# A helical minibinder against a Hymenoscyphus TUDOR domain protein

The target is the hypervirulence associated protein TUDOR domain-containing protein from Hymenoscyphus, or possibly one domain of it.

Target sequence: MTRDEHQRKVEENEEERGGTVKKGEPSRFKPGATVYFDPGGNSALEGPYLISTVPSAKNYVLCDPTDHSVIKNGEVIRESKLVKG

Starting binder, 93 residues: SQQKIQQLIDQLEQLFEQIAQLAQQAGQEEEDDDVQWLKDNNFQLGNIRSSDEFRKGMSPQKLQNLQKYLENLIKQAEEIIEKIKKKLKKAQQ

Structure prediction before any mutation:
């Protein structure tokens, strides 16, 4: 079997490891926060948008600040694509 | 309906006041993330309440979008309230 499968099982068994793990940040933004979307490359930031929901840690659904409609057809946006507004 | 939106706004303002009171009791500073969340959203809520679109009546689709958004804010406000209450309860022990 591959190393990746063996290493992943070991990591699951060590979830209780102390260190500083309990200080991990769940999500940077909350519903109501203003953000800009970074499409990457040299493209300009898009926005501003509002956080509508946080379906899981570091994942967001955005909405238009003027009419609160979800943008991008409700696509879930990774935190790494967002900049604080 | 517009009446439902007004009820949600009133509810949210009451939750904001409760957060402000709890944050003060917990000694939270101006820079605290929950205090900043409160300030930003209280400002945005005031803008919604005073807008011409809100005062003149909104389309059914815009009302639905706004209602969903306000319900998300209410849920977040309730989570913040519970978070601060837990902090205060621990400090009393």

The site combines strand residues of the target, including G32, T34, L50, S52 and C63, with loops carrying K30 and P31, and D67, H68 and S69. All structures and binding outcomes here are computational estimates, and none has been measured.

From binder helix 2, D34 forms a salt bridge with target K30, while W37 lies against that lysine and hydrogen bonds to the backbone of target P31. From helix 4, Y69 rests on target G32, L50, C63 and H68, and N72 hydrogen bonds to target S52. Each mutant is built on the best design so far.

## Around the target's K30 and P31

With Q44V, N65Q and Q76E, the binder is predicted to bind far more loosely. The original side chains meet target L50, H68 and S69, and K30 and P31, respectively. The mutant cannot be placed reliably, so the loss cannot be traced to any one contact.

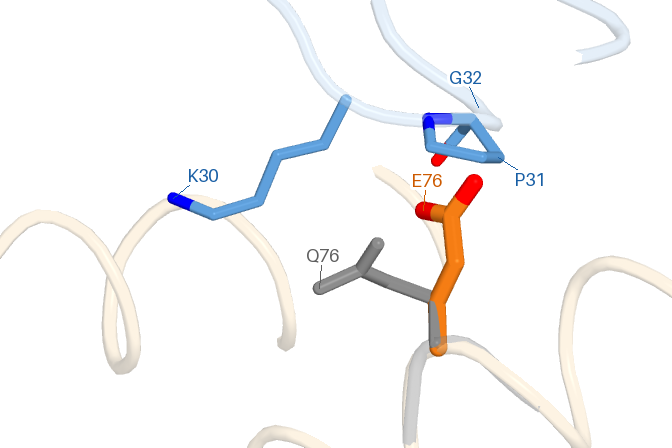
Q76E overlaid on the earlier pose, with the old side chain gray, the new one orange, and target K30, P31 and G32 blue. Throughout, dashed lines are the polar contacts of just the one model drawn; some don't hold up in repeat predictions, and the text doesn't count them.

Modelling D34S, L66Y and Q76L suggests much poorer binding. Serine cannot keep the salt bridge to target K30, and tyrosine adds bulk where leucine meets target H68. Either could matter, but no dependable complex emerges.

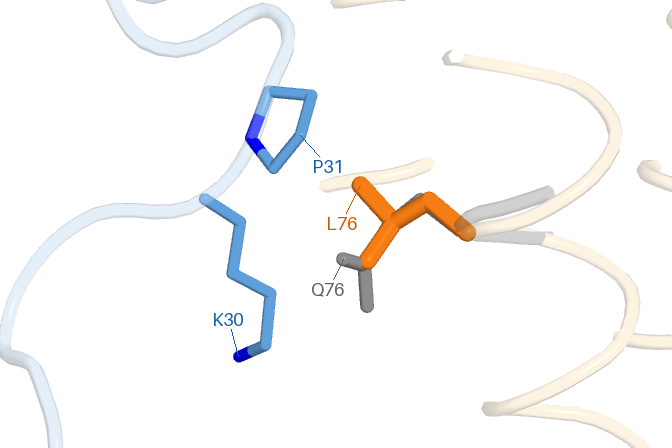
Q76L overlaid on the earlier pose, beside target K30 and P31.

Judged against the starting design, the N65E, L66F, Q76L mutant has a far looser predicted hold. It alters residues touching both target loops, and again its placement is too uncertain to separate the effects.

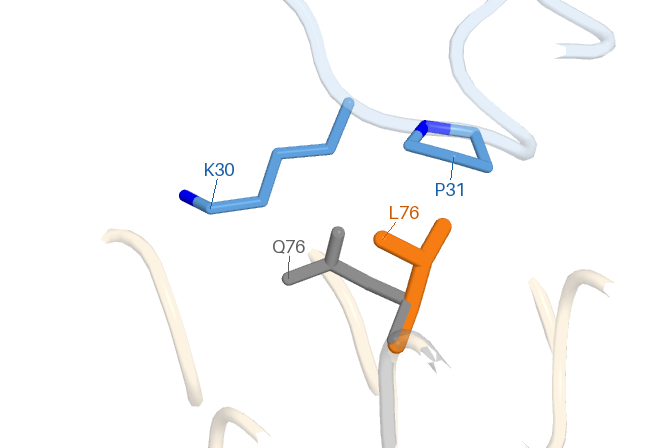
This mutant's Q76L on the earlier pose, with target K30 and P31.

Bearing N41Y alone, the binder is expected to bind much less strongly. The asparagine only grazes target P31 and G32. A tyrosine ring may not fit there, though no trustworthy pose confirms this.

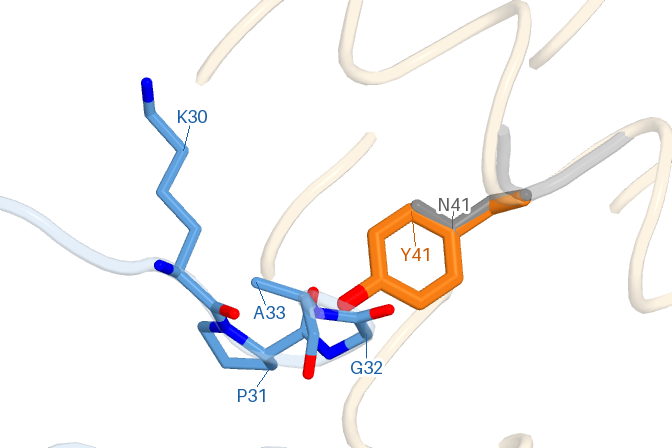
N41Y overlaid on the earlier pose, near target K30 to A33.

As for Q76A, the prediction is much tighter binding, and the substitution is carried forward. Glutamine lies against target K30 and P31; alanine keeps only the proline contact, and binder I80 now reaches K30. A small side chain probably lets helix 4 settle more snugly against this loop.

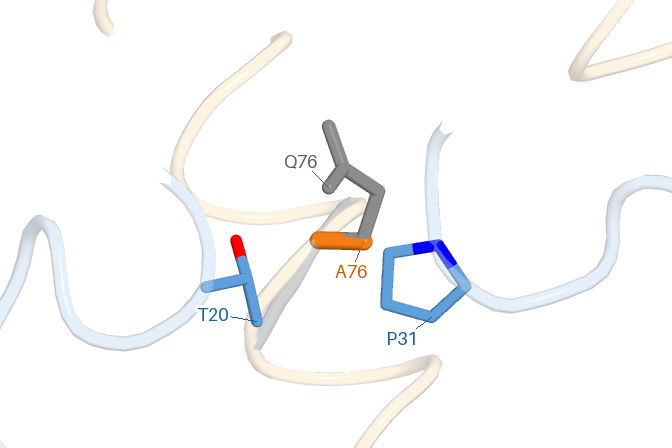
Q76A near target T20 and P31, with the old binder overlaid on the new pose.

Modelling K68Q, L73M and E79R on this new background suggests far poorer binding. Binder position 68 has no lasting contact either way, methionine extends the contact at 73 from target P31 to G32, and arginine loses a glancing touch on target V21. These modest changes do not explain so large a loss.

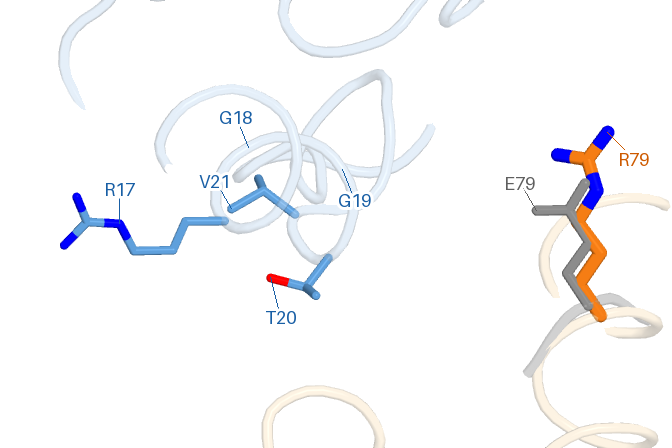
E79R beside target R17 to V21.

## The target's strands and the rim of the site

Against the best design so far, the F43V, Q44K, L73V mutant has a firmer computed hold, and all three substitutions are kept. Where glutamine now only brushes target G32 and L50, lysine hydrogen bonds to the G32 backbone and T34 and lies along L50. Binder position 43 stays out of contact, and valine at 73 touches target P31 more lightly than leucine. The lysine is the likeliest contributor, but this mutant does not isolate it.

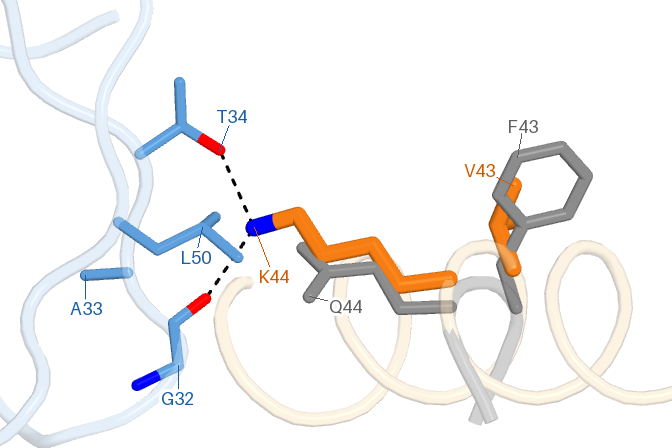
Q44K and F43V with target G32, A33, T34 and L50.

Carrying K44D, the binder is predicted to bind far less strongly. Aspartate loses the hydrogen bonds and merely skims target L50, P65 and H68. The pose shifts, with binder W37 leaving target K30 for A33. The site seems to need lysine's reach and its donor group, and aspartate offers neither.

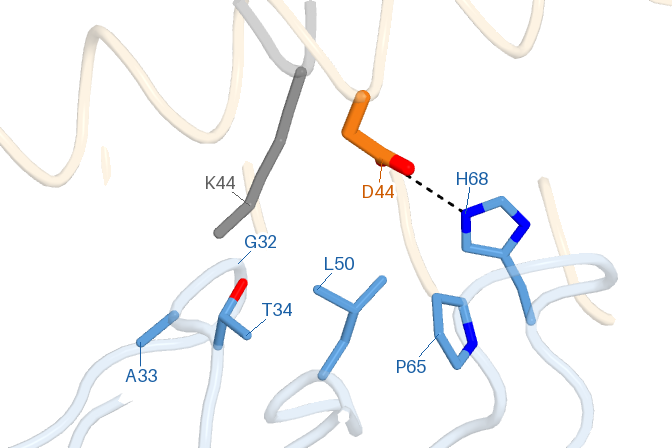
K44D with target G32, T34, L50, P65 and H68.

With N47E, modelled binding is much like that of the best design so far. Neither side chain steadily engages the target, which probably explains why the charge is tolerated. The substitution is not kept.

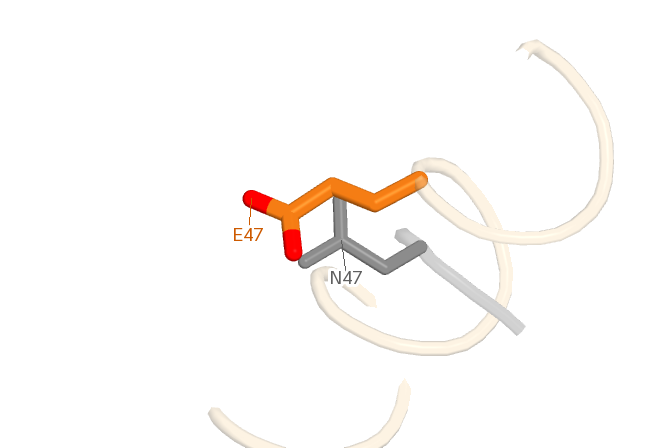
N47E, with no target residue near enough to draw.

Modelling K75Q suggests essentially unchanged binding, so lysine stays. Its faint contact with target G18 disappears, apparently at little cost.

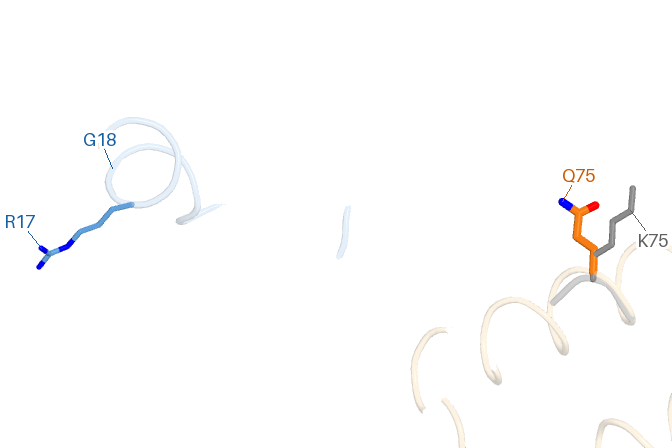
K75Q beside target R17 and G18.

The predicted hold of the I48E, K75A, E79K mutant is neither clearly firmer nor looser, and it is set aside. Position 48 eases off target H68, 75 leaves target G18, and 79 loses a hydrogen bond to the target's T20 backbone. Binder N65 also leaves target S69, while binder N41 gains a hydrogen bond to the target's G32 backbone. The losses may be minor, or offset by that gain.

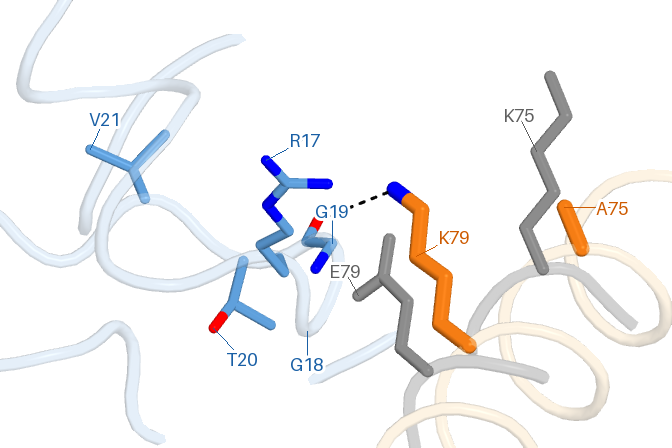
E79K and K75A alongside target R17 to V21.

Bearing N41H, K44L and N72D, the binder is expected to bind much less strongly. Leucine cannot reproduce lysine's hydrogen bonds, histidine adds bulk against target G32, and aspartate replaces an amide bonded to the target's S52 backbone. Without a reliable pose, all three remain suspects.

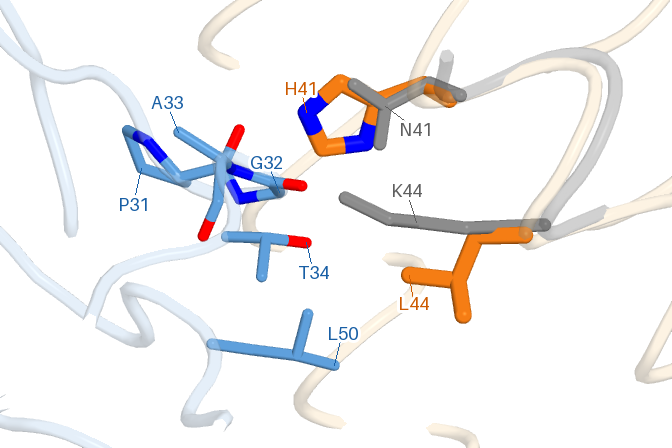
K44L and N41H on the earlier pose, with target P31 to T34 and L50.

## The patch around the target's L50, C63 and H68

For N41H, Y69T and E79M, the prediction is far looser binding. No convincing complex is found. Threonine is probably too small to cover target G32, L50, C63 and H68 as tyrosine does, although the other substitutions, beside target G32 and T20, may contribute.

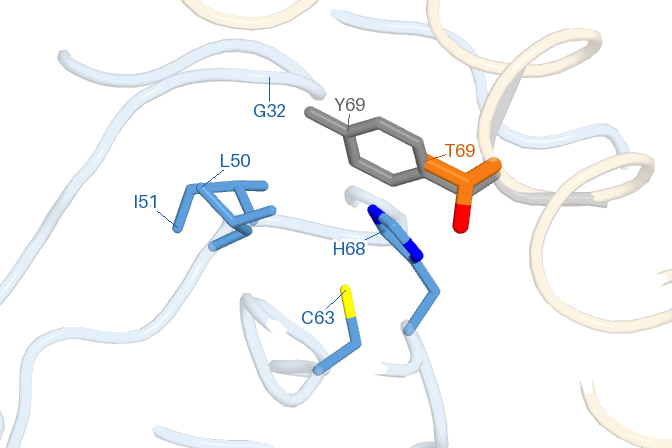
Y69T on the earlier pose, with target G32, L50, C63 and H68.

Modelling I48L, Y69F and K75Q suggests better binding, and all three are carried forward. Phenylalanine keeps the same partners as tyrosine, so the hydroxyl appears dispensable on this largely nonpolar patch. Leucine at 48 gives up contact with target H68, and binder N65 leaves target S69. K75Q alone makes little difference, which points toward 48 or 69 without deciding between them.

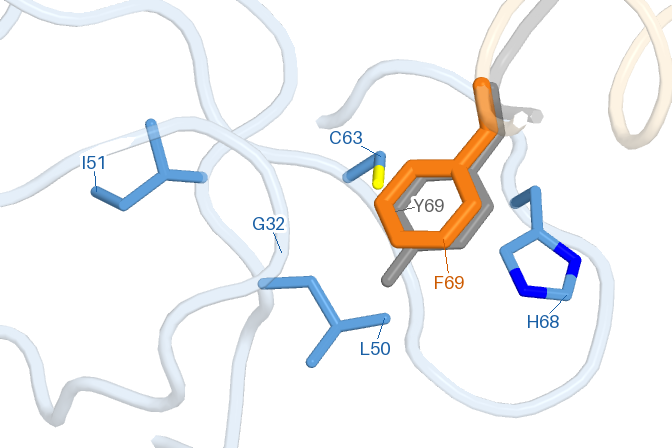
Y69F with target G32, L50, C63 and H68.

Compared with this new best design so far, the L66A mutant has a looser computed hold. Leucine sits against target H68, which alanine hardly reaches. Binder N65 regains target S69, but that apparently does not replace the lost packing.

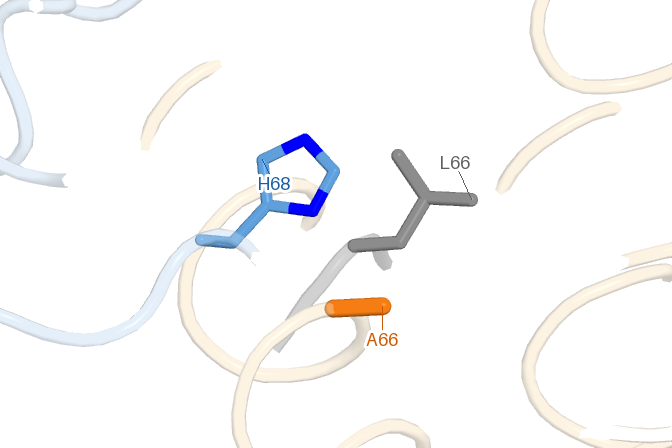
L66A beside target H68.

Carrying N65H, V73A and E79Q, the binder is predicted to bind far less strongly. Beforehand, binder N65 touches target H68, V73 rests on target P31, and E79 has no stable partner. That makes the first two substitutions likelier causes, but the mutant's placement is unresolved.

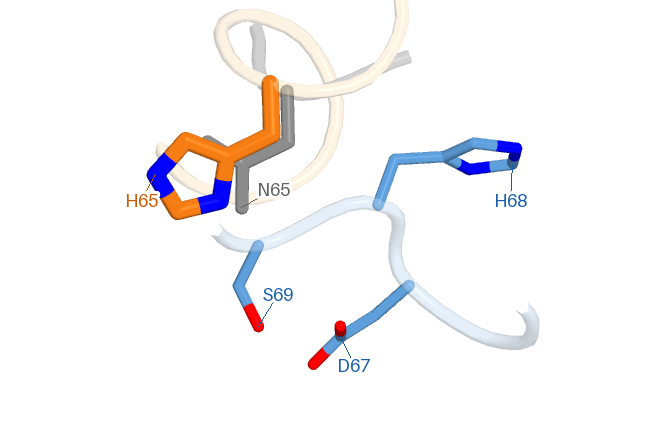
N65H with target D67, H68 and S69.

As for N65Q alone, modelled binding is looser. Glutamine keeps target H68 and adds S69, so the contacts do not explain the decline. Touching more of the target is not necessarily a gain.

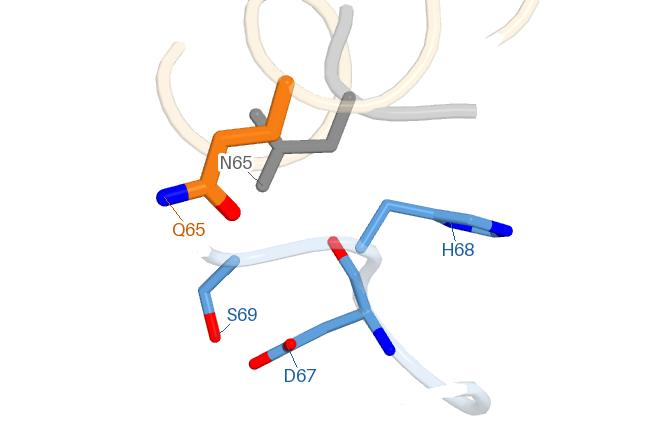
N65Q with target D67, H68 and S69.

Modelling Q75H suggests about the same binding, and glutamine stays. Neither residue holds a contact with the target, consistent with the tolerance already seen at this position.

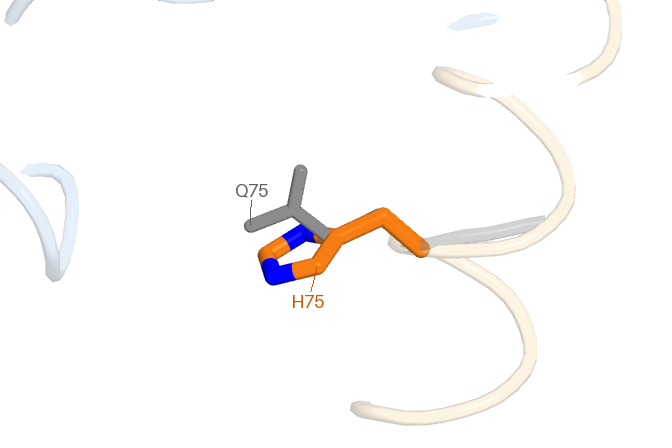
Q75H, with the old binder overlaid on the new pose and no target residue near enough to draw.

Judged against the best design so far, the F69W mutant has a far looser predicted hold. Tryptophan still meets target G32, L50 and H68 but loses C63. The larger ring system probably cannot seat itself as a single six-membered ring does.

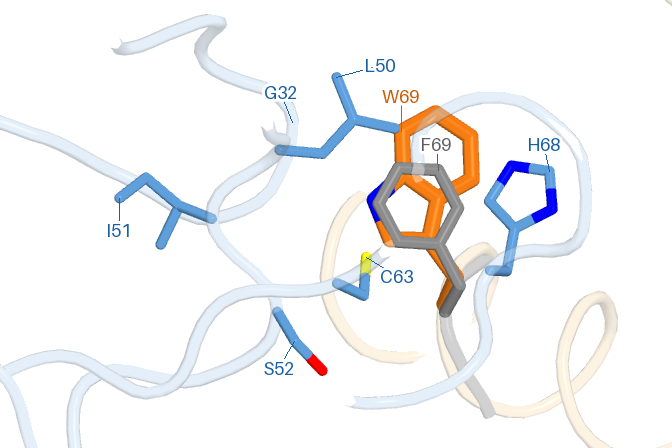
F69W with target G32, L50, C63 and H68, the old binder overlaid on the new pose.

## The interface as a whole

The best design overall carries F43V, Q44K, I48L, Y69F, L73V, K75Q and Q76A. It is predicted to bind far better than the starting design, with a confidently modelled interface.

Final sequence: SQQKIQQLIDQLEQLFEQIAQLAQQAGQEEEDDDVQWLKDNNVKLGNLRSSDEFRKGMSPQKLQNLQKFLENVIQAAEEIIEKIKKKLKKAQQ

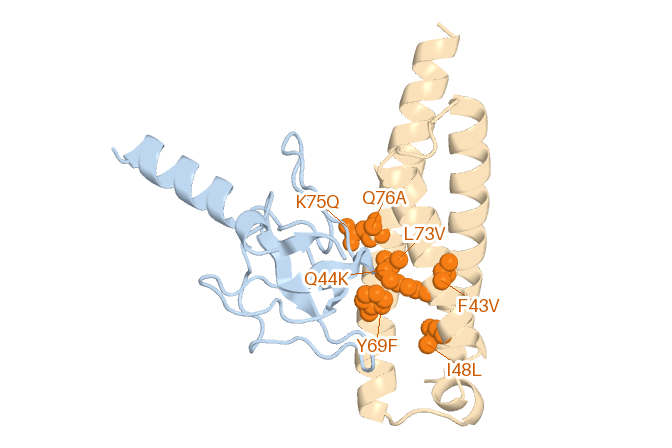
The final complex, with the target pale blue, the binder pale orange, and side chains that differ from the start as orange spheres.

The predictions favor a single aromatic ring at binder position 69, covering target G32, L50, C63 and H68, and a lysine at 44 that lies along target L50 and donates hydrogen bonds to G32 and T34. Against target H68, they prefer leucine to alanine at 66 and asparagine to glutamine at 65, with binder K62 resting on target D67 nearby.

At target P31 they favor a small side chain, alanine, at 76, accompanied in the best design by valine at 73. Binder D34, W37 and I80 gather around target K30, and binder N72 bonds to the target's S52 backbone, though none of these is tested alone. Binder K83 puts a like charge near target K30, a possible liability that is also untested. Positions 47 and 75 tolerate the substitutions tried singly.

The predictions argue most clearly against aspartate at 44, tryptophan at 69, and a bulky ring at 41, where a compact asparagine fits against target G32.